Q: The target is a glutaredoxin from Gammaproteobacteria: MQADQDKIDIMTKNLSLYNFANCPFCIKVRRFMHESNINIDILDAANDDAHKSDLMNYGGKYQAPCLRITEPNGEDEWLYESDDIISYLRKLTAGN

The starting antibody Fv is: VH: EVQLVESGGGLVKPGGSLRLSCAASGFTFSKSFMHWVRQAPGKGLEWVSSIMPINGKAYYADSVKGRFTISRDNSGNSLFLQMNSLRVEDTAVYYCARRTSGRSPLIDSSNYFNWGQGTLVTVSS VL: QSVLTQTPSASGTPGQRVTISCSGSRSNLRLLFVYWFQQFPGAAPQLLIYRNDERASGVPARFSGSKSDTSASLAISGLRSEDEAHYYCAAIDGSEAGLVFGGGTKVTVL

Here is the predicted structure of the unmutated complex.
């Protein structure tokens, strides 16, 4: 339903996924997102120096997948590891 | 205001163990990248270990890998360093340090990277 | 292992400009942010510059940072006696998730 999609979009609006297109772990996360109707920015960290720089300088490691979680106070969380990312997204979007 | 207060330093014999603590306040501890940095007497700053805000993934300098364990208690706003198999060359002031992981201009720039006052560890026979 | 190399000392008279360099011995700094810390004797380090050239709140404008692909610099214009301290550059090791510090520069005011 559109109302269900609007709720998912609101709950995930502060999220972005740093991604390598052909990485199996990144593919696993994107597949889960597709199956769960999660529509967030997918950031090319392999070819875009700005996104590579973000992982190096803010996340602390040049590795994908990485979920950036932006808080209202301006802090960002940098969640690595595909299984941890999927667990976070599942909890966030599960029925509440 | 950000505060970081280290404790647990002291005199220990080679091969011994110590546990350092860092009590944190004035920021969202669970969102911060935390570090231990040491400084031997009369020497420069040396990174020891870091721990990520979420899931506690930890990183270590080669010189301490396998001997030191960093951990955090997000509900208690505390950072820890378990130091085992201590050596004379581990003698240093140990600083707790914190880095914001945020990119927003809303973050007070004085709070991008903060230090505690340090705790002295002396490893001597 | 990543290493940042700093000039070990620098000096000047009050009012002069002093520049401290920081270079990667085996690393390209192109995508890395450089931090600068000031440390007075007996005290903990304090943040001076972050993200290459941005001053932390309360840091006087006479401190400025810059960075190229291979090196970073801290400049102190209008040198004052209270600037006598050790200065450290640092960066995050983007490949293995750690901090790298330079060896430090002692600034002496003559």
């Amino acid at each position: 339903m559109q109302a269900d999609q609007d709720k998912i979009d609101i709950m995930t609006k502060n999220l972005s996924l740093y991604n390598f297109a052909n990485c199996p772990f990144c593919i696993k996360v994107r597949r889960f997102m597709h199956e769960s109707n999660i529509n967030i920015d997918i950031l090319d960290a392999a070819n875009d120096d700005a996104h590579k720089s973000d992982l190096m300088n803010y996340g602390g490691k040049y590795q994908a997948p990485c979920l950036r979680i932006t808080e209202p106070n301006g802090e960002d969380e940098w969640l690595y590891e595909s299984d941890d990312i999927i667990s976070y997204l599942r909890k966030l979007t599960a029925g509440n | 205001e950000v505060q970081l207060v280290e404790s647990g330093g002291g005199l220990v014999k080679p091969g011994g163990s110590l546990r350092l603590s860092c009590a944190a306040s004035g920021f969202t501890f669970s969102k911060s990248f935390m570090h231990w940095v040491r400084q031997a007497p009369g020497k420069g700053l040396e990174w020891v270990s870091s721990i990520m805000p979420i899931n506690g993934k930890a990183y270590y300098a080669d010189s301490v890998k396998g001997r030191f364990t960093i951990s955090r208690d997000n509900s208690g706003n505390s950072l820890f360093l378990q130091m085992n198999s201590l050596r004379v060359e581990d003698t240093a002031v140990y600083y707790c340090a914190r880095r914001t992981s945020g990119r927003s201009p809303l973050i007070d720039s004085s709070n991008y990277f903060n230090w505690g006052q340090g705790t002295l560890v002396t490893v001597s026979s | 292992q990543s290493v940042l190399t700093q000039t070990p000392s620098a000096s000047g008279t009050p009012g002069q400009r002093v520049t401290i360099s920081c270079s990667g011995s085996r690393s390209n700094l192109r995508l890395l942010f450089v931090y600068w810390f000031q440390q007075f004797p007996g005290a903990a380090p304090q943040l001076l510059i972050y993200r290459n050239d941005e001053r932390a709140s309360g840091v006087p404008a006479r401190f400025s940072g810059s960075k190229s692909d291979t090196s970073a610099s801290l400049a102190i214009s209008g040198l004052r006696s209270e600037d006598e301290a050790h200065y450290y550059c640092a960066a995050i090791d983007g490949s293995e998730a750690g901090l790298v510090f330079g060896g430090g520069t002692k600034v002496t005011v003559l």

A: All structures and binding outcomes here are computational predictions, and none has been measured.

Q: With each chain numbered sequentially, what do heavy R99V, T100N and R103V do together with light F33S?

A: Heavy R99 hydrogen-bonds to the backbone of target N57 and Y58, while light F33 lies against both. Heavy T100 bonds to target E75, and heavy R103 covers target Y58, R68 and W78 and pairs with D76. The modelled interaction gets far weaker, leaving no reliable pose, so the starting Fv remains the parent sequence. Shortening several contacting side chains probably removes too much.

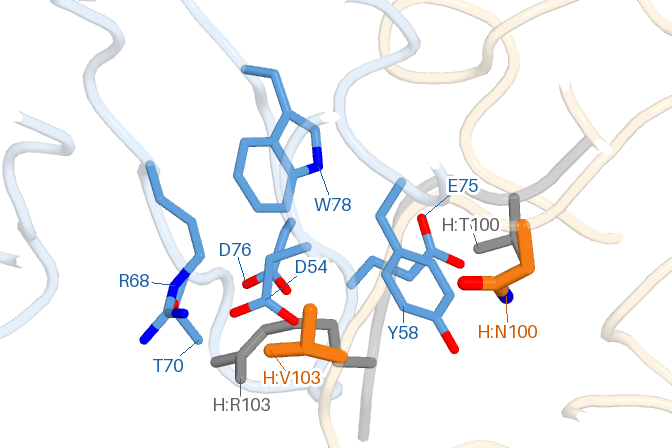
Heavy R103V and T100N are shown near target Y58, E75 and W78, with old side chains gray, new ones orange and target residues blue. In every panel, a dashed line is a polar contact in that particular model; the discussion ignores those that don't recur across predictions.

Q: What about light E96L?

A: Light E96 has no lasting contact with the target. The modelled interface is essentially unchanged, and the parent sequence stays. Leucine does not engage the target either.

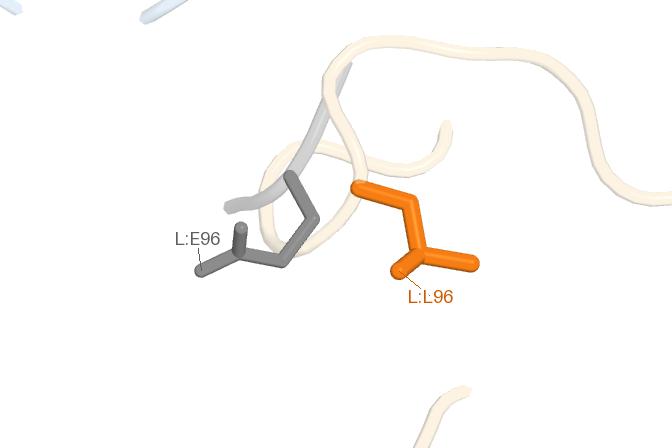
Light E96L is shown with the old binder laid onto the new pose and no target residue close enough to draw.

Q: And light F33W with Y35V?

A: Light F33 rests against target N57 and Y58 and bonds to N57 through its backbone; light Y35 has no steady partner. Predicted stability is about the same, so neither substitution is kept. Tryptophan repeats phenylalanine's contacts, suggesting that a larger ring adds little.

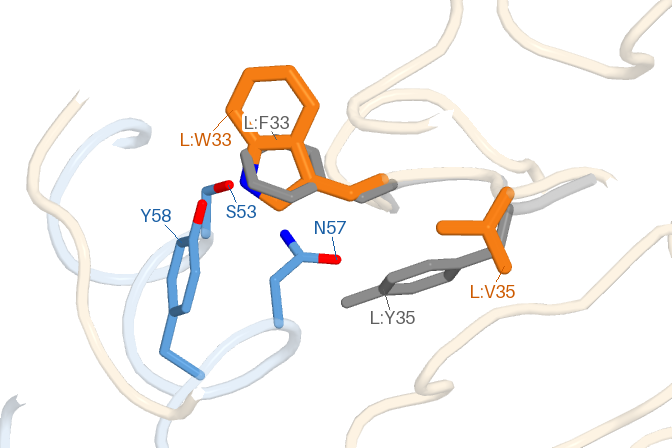
Light F33W and Y35V appear with target S53, N57 and Y58.

Q: How does a design with heavy S101P, R103F and I107L plus light D93I fare?

A: Heavy S101 hydrogen-bonds to target D76 and W78, which heavy R103 also contacts. Heavy I107 touches target G74 and E75, and light D93 grazes target G60. The modelled interface deteriorates sharply, and the design is dropped. Proline lacks serine's bonding hydroxyl, but without a dependable pose the cause is uncertain.

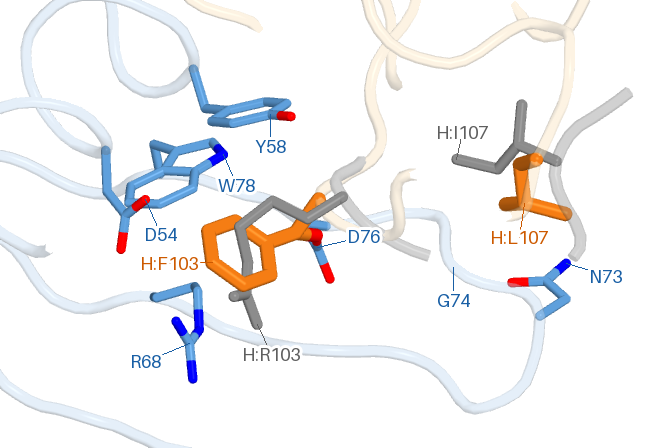
Heavy R103F and I107L are drawn near target Y58, R68, G74 and W78.

Q: What if heavy S101P comes with light R30E?

A: Heavy S101 bonds to the backbone of target D76, and light R30 forms a salt bridge with target D49. This pair is predicted to destabilize the complex greatly and is discarded. The pose is unresolved, though losing the hydroxyl and placing an acid near target D49 could both hurt.

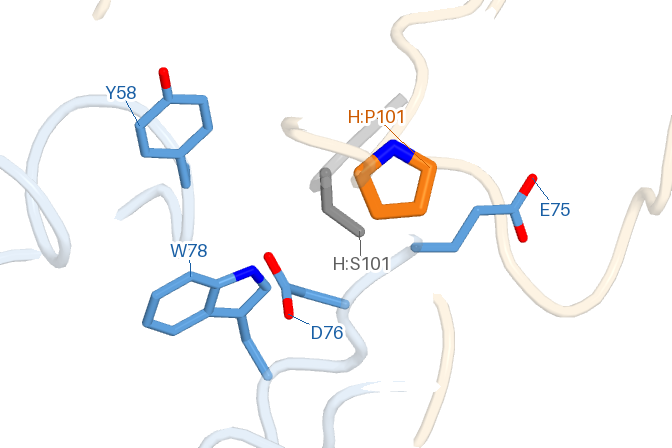
Heavy S101P is shown beside target E75, D76 and W78.

Q: What happens with light L31P and F33R?

A: Light L31 nestles against target D49, K52 and M56, its backbone bonding to S53 and N57. Light F33 covers target N57 and Y58. The modelled interaction gets much weaker, so the parent sequence stands. No trustworthy pose emerges; proline may distort the loop that meets this target helix, but arginine's share is unknown.

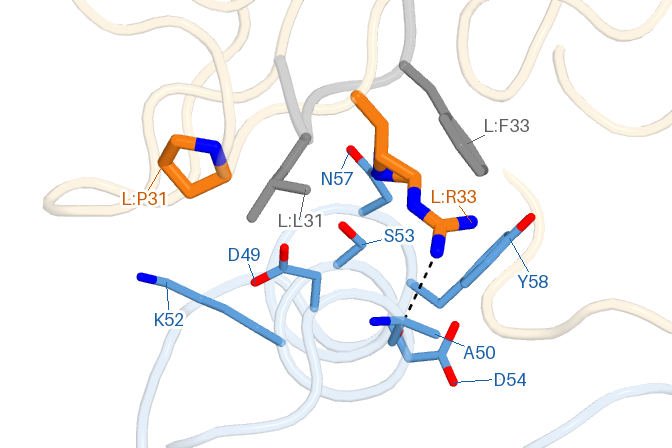
Light L31P and F33R appear near target D49, S53, N57 and Y58.

Q: How about heavy R103L with light S95W?

A: Heavy R103 pairs with target D76 but sits near the like charge of target R68; light S95 has no stable contact. The modelled interaction holds about level, and neither substitution is retained. Leucine preserves the packing on target Y58, R68 and W78, while tryptophan reaches target M56 and Y62. Relieving the repulsion may offset losing the salt bridge.

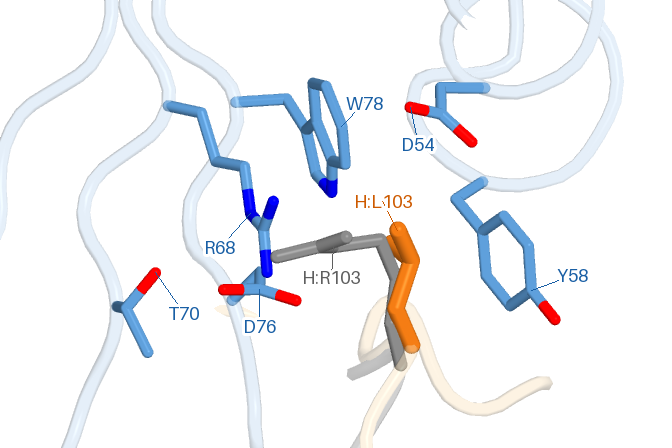
Heavy R103L is drawn with target Y58, R68, D76 and W78.

Q: And heavy R103I with light F33L?

A: Both original residues touch target Y58, heavy R103 alongside target R68 and W78, light F33 alongside target N57. The modelled interface improves, and this design becomes the parent sequence. Isoleucine keeps the packing and adds target D54, leucine preserves phenylalanine's contacts, and heavy S101 and Y112 gain hydrogen bonds to target E75 and Y58, respectively. A neutral, branched side chain plausibly suits the patch beside target R68, although neither substitution is isolated.

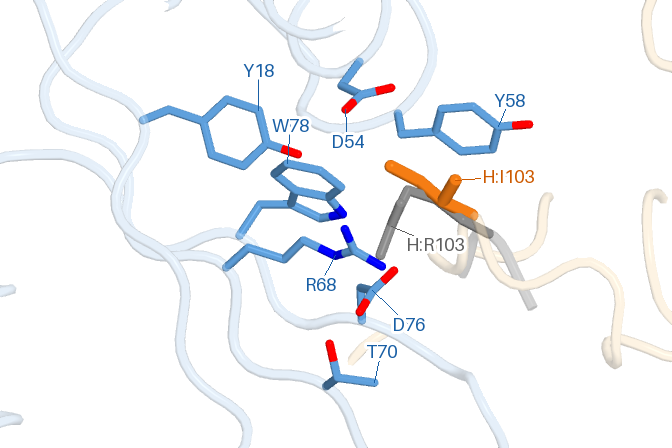
Heavy R103I is shown among target D54, Y58, R68 and W78.

Q: What comes of heavy I54L and G102S with light G94P and E96L?

A: Heavy I54 touches target E77, and heavy G102 skims target Y58 and G74 through D76. Light G94 shares a backbone hydrogen bond with target Y62, while light E96 is unengaged. The set is predicted to stabilize the complex, and all four enter the parent sequence.

Heavy L54 adds target L79, heavy S102 packs against target E75 and bonds to D76's backbone, and light P94 adds target M56. Heavy N55 gains bonds to target Y80 and D84, though heavy R98, T100 and S101 lose theirs to target E75. Replacing glycines may stiffen the loops while adding contact.

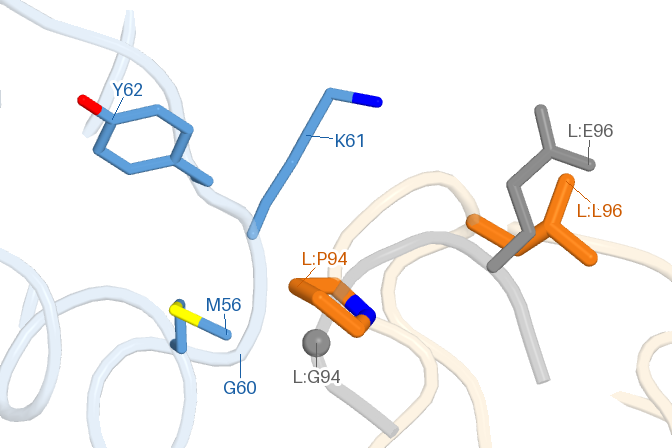
Light G94P and E96L appear with target M56, G60, K61 and Y62.

Q: What about heavy K57Y with light L32D, R51M and S95N?

A: Heavy K57 forms a salt bridge with target E81. Light L32 leans on target M56, light R51 brushes target Y58, and light S95's backbone bonds to target K61. The modelled interface deteriorates severely, and the parent sequence is kept. With no credible pose, the lost charge pair and an acid facing methionine are only suspects.

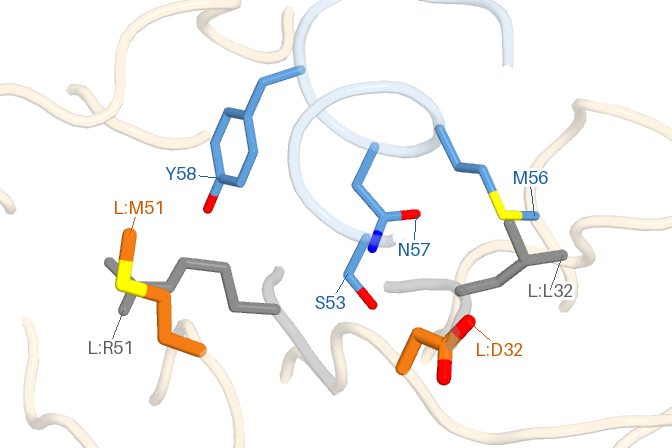
Light L32D and R51M are drawn near target M56, N57 and Y58.

Q: And heavy R99G with light S95R?

A: Heavy R99 bonds to the target backbone at N57 and Y58, and light S95 to target K61. The modelled interaction gets far weaker, so both are dropped. The binder cannot be placed reliably; glycine's inability to replace arginine's bonds is a plausible contributor.

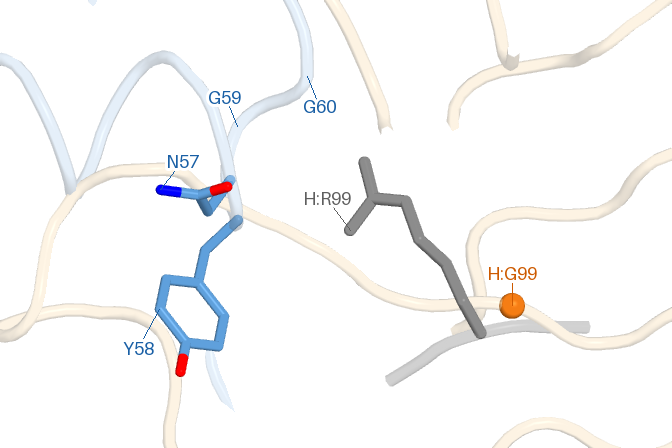
Heavy R99G is laid onto the earlier design's pose beside target N57 through G60.

Q: How do heavy S101T and S102G fare with light R30E and A97P?

A: Both heavy serines bond to target D76's backbone, light R30 pairs with target D49, and light A97 touches target K61. The combination is predicted to destabilize the complex and is set aside. Heavy T101 and G102 bond to target E75, and light P97 meets target G60, but light E30 finds no partner and heavy N55 loses its contacts. Those losses may outweigh the new bonds.

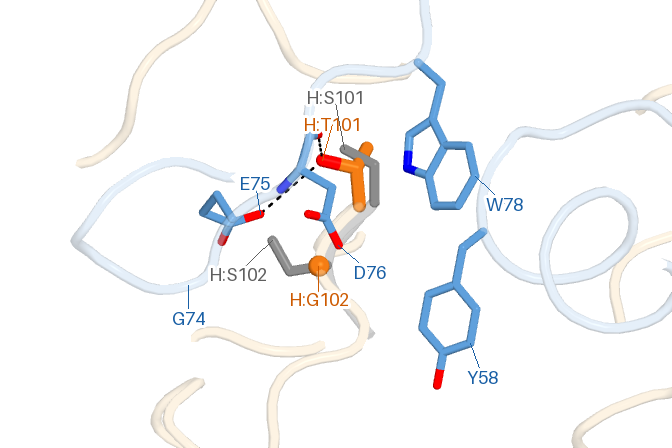
Heavy S101T and S102G are shown with target E75, D76 and W78.

Q: What do heavy R99Q and S101E do?

A: Heavy R99 holds the backbone of target N57 and Y58, and heavy S101 that of target D76. The modelled interface deteriorates greatly, and neither carries forward. No clear pose remains; glutamine may fall short of arginine's reach, and glutamate may be repelled by the acidic target strand.

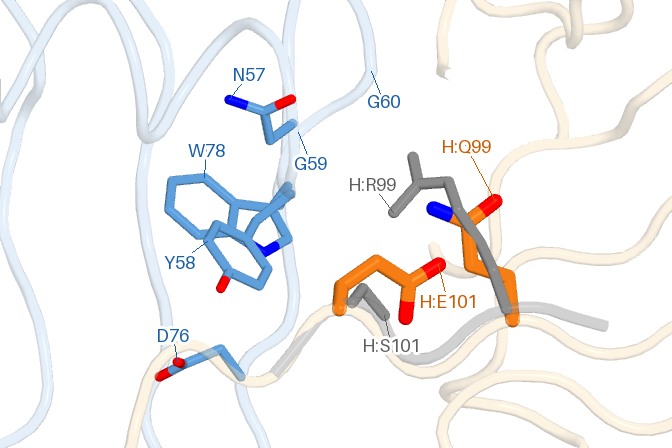
Heavy R99Q and S101E appear near target N57, Y58, D76 and W78.

Q: And heavy I103F with light L32S?

A: Heavy I103 sits against target D54, Y58, R68 and W78, and light L32 against target M56. Predicted stability hardly moves, leaving the parent sequence in place. Phenylalanine covers the same patch without the backbone bond to target D76, while serine only grazes target M56 and N57. The patch apparently tolerates a ring.

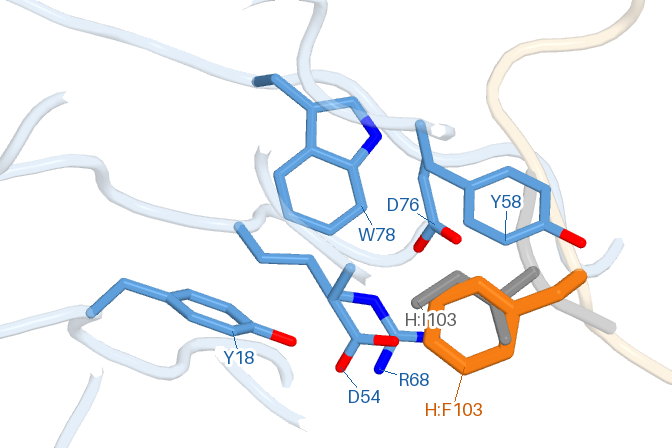
Heavy I103F is drawn among target D54, Y58, R68 and W78.

Q: What does heavy S101P do alone?

A: Heavy S101 bonds through its hydroxyl to target D76's backbone, and through its own backbone to target W78. The modelled interaction gets weaker, so serine stays. Proline keeps the bond to target W78 but merely rests against D76, and heavy N55 loses its contacts. This suggests that the hydroxyl, or the loop shape serine permits, matters.

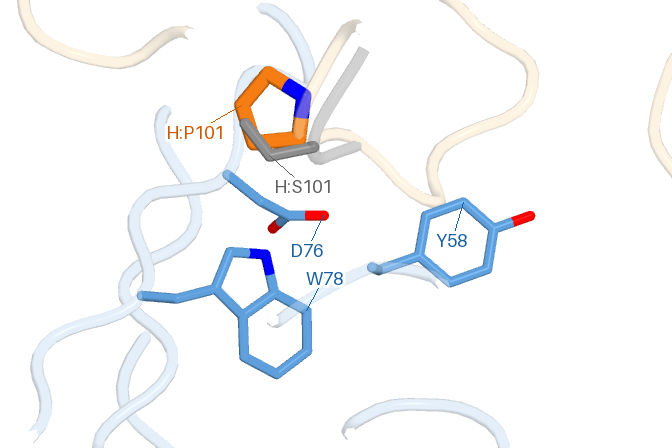
Heavy S101P is shown with target Y58, D76 and W78.

Q: What does light L33D do alone?

A: Light L33 lies against target N57 and Y58, with a backbone bond to N57. The modelled interaction gets stronger, and aspartate joins the parent sequence. It retains the contacts with target N57 and now hydrogen-bonds to Y58, while heavy F33 settles against target Y58 and G60. Some heavy-chain packing on target E77 and Y80 disappears. The tyrosine probably benefits from having a polar partner as well as nonpolar cover.

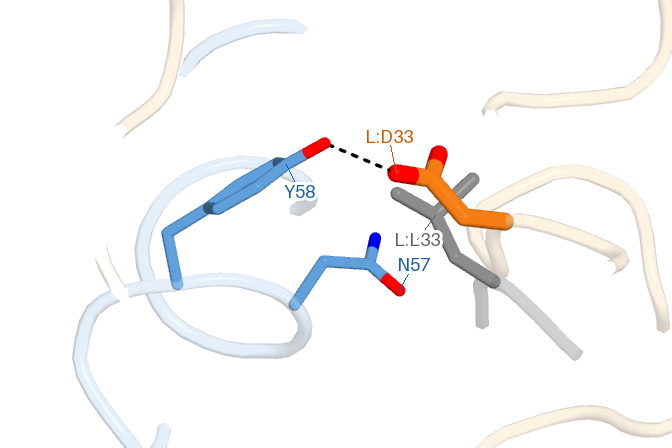
Light L33D appears beside target N57 and Y58.

Q: How about heavy M52F, I103R and L106G with light D33F?

A: Heavy M52 touches target G60, heavy I103 covers the patch around target W78, and heavy L106 contacts target N73 through packing and a backbone bond. Light D33 bonds to target Y58. The modelled interface deteriorates, and the design is not kept. Heavy F52 adds target K61 and Y80, but heavy G106 disengages and light F33 loses the bond to target Y58. Heavy R103 regains both its salt bridge to target D76 and its like-charge approach to R68. Several changes could therefore share the cost.

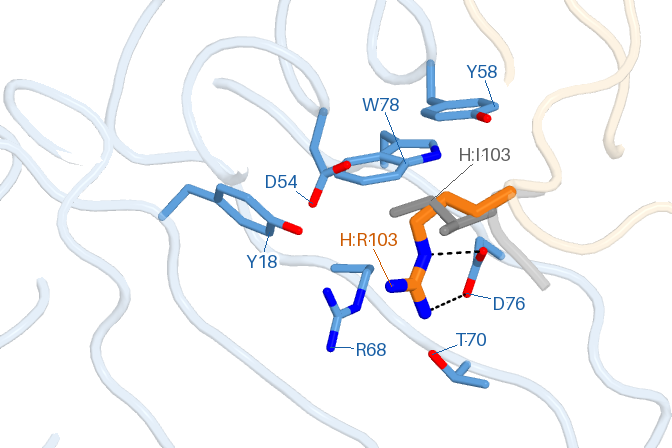
Heavy I103R is drawn with target Y58, R68, D76 and W78.

Q: Which design is best overall?

A: It carries heavy I54L, G102S and R103I with light F33D, G94P and E96L, and its modelled interaction is far stronger than at the start, with a confidently predicted interface. Its sequence is: VH: EVQLVESGGGLVKPGGSLRLSCAASGFTFSKSFMHWVRQAPGKGLEWVSSIMPLNGKAYYADSVKGRFTISRDNSGNSLFLQMNSLRVEDTAVYYCARRTSSISPLIDSSNYFNWGQGTLVTVSS VL: QSVLTQTPSASGTPGQRVTISCSGSRSNLRLLDVYWFQQFPGAAPQLLIYRNDERASGVPARFSGSKSDTSASLAISGLRSEDEAHYYCAAIDPSLAGLVFGGGTKVTVL

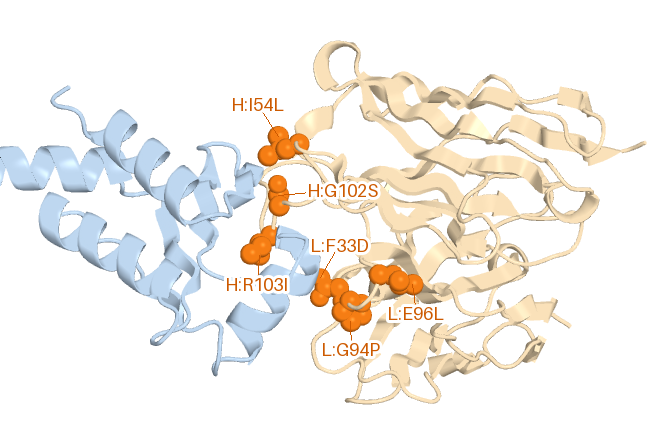
The whole final complex shows the target in pale blue, the binder in pale orange and side chains that differ from the start as orange spheres.

Q: What does this target want from a binder?

A: The predictions favor surrounding target Y58 with mixed chemistry: hydrogen bonds from light D33 and R51, and packing from heavy F33 and I103. At heavy 103 they lean toward a neutral hydrophobic side chain, with phenylalanine apparently tolerated too.

Along the target strand, they favor small hydroxyl-bearing residues at heavy 101 and 102 that bond to target D76's backbone. Nearby, heavy K31 pairs with target E71 and E75, and heavy L106 meets target N73. Along the helix, they favor keeping heavy R99 for target N57's backbone, light R30 opposite target D49, and light L31 against target K52 and M56.

The clearest thing to avoid is proline at heavy 101. Replacing heavy R99, reversing light R30's charge and putting proline at light 31 also accompany weaker predicted binding, though always alongside other substitutions.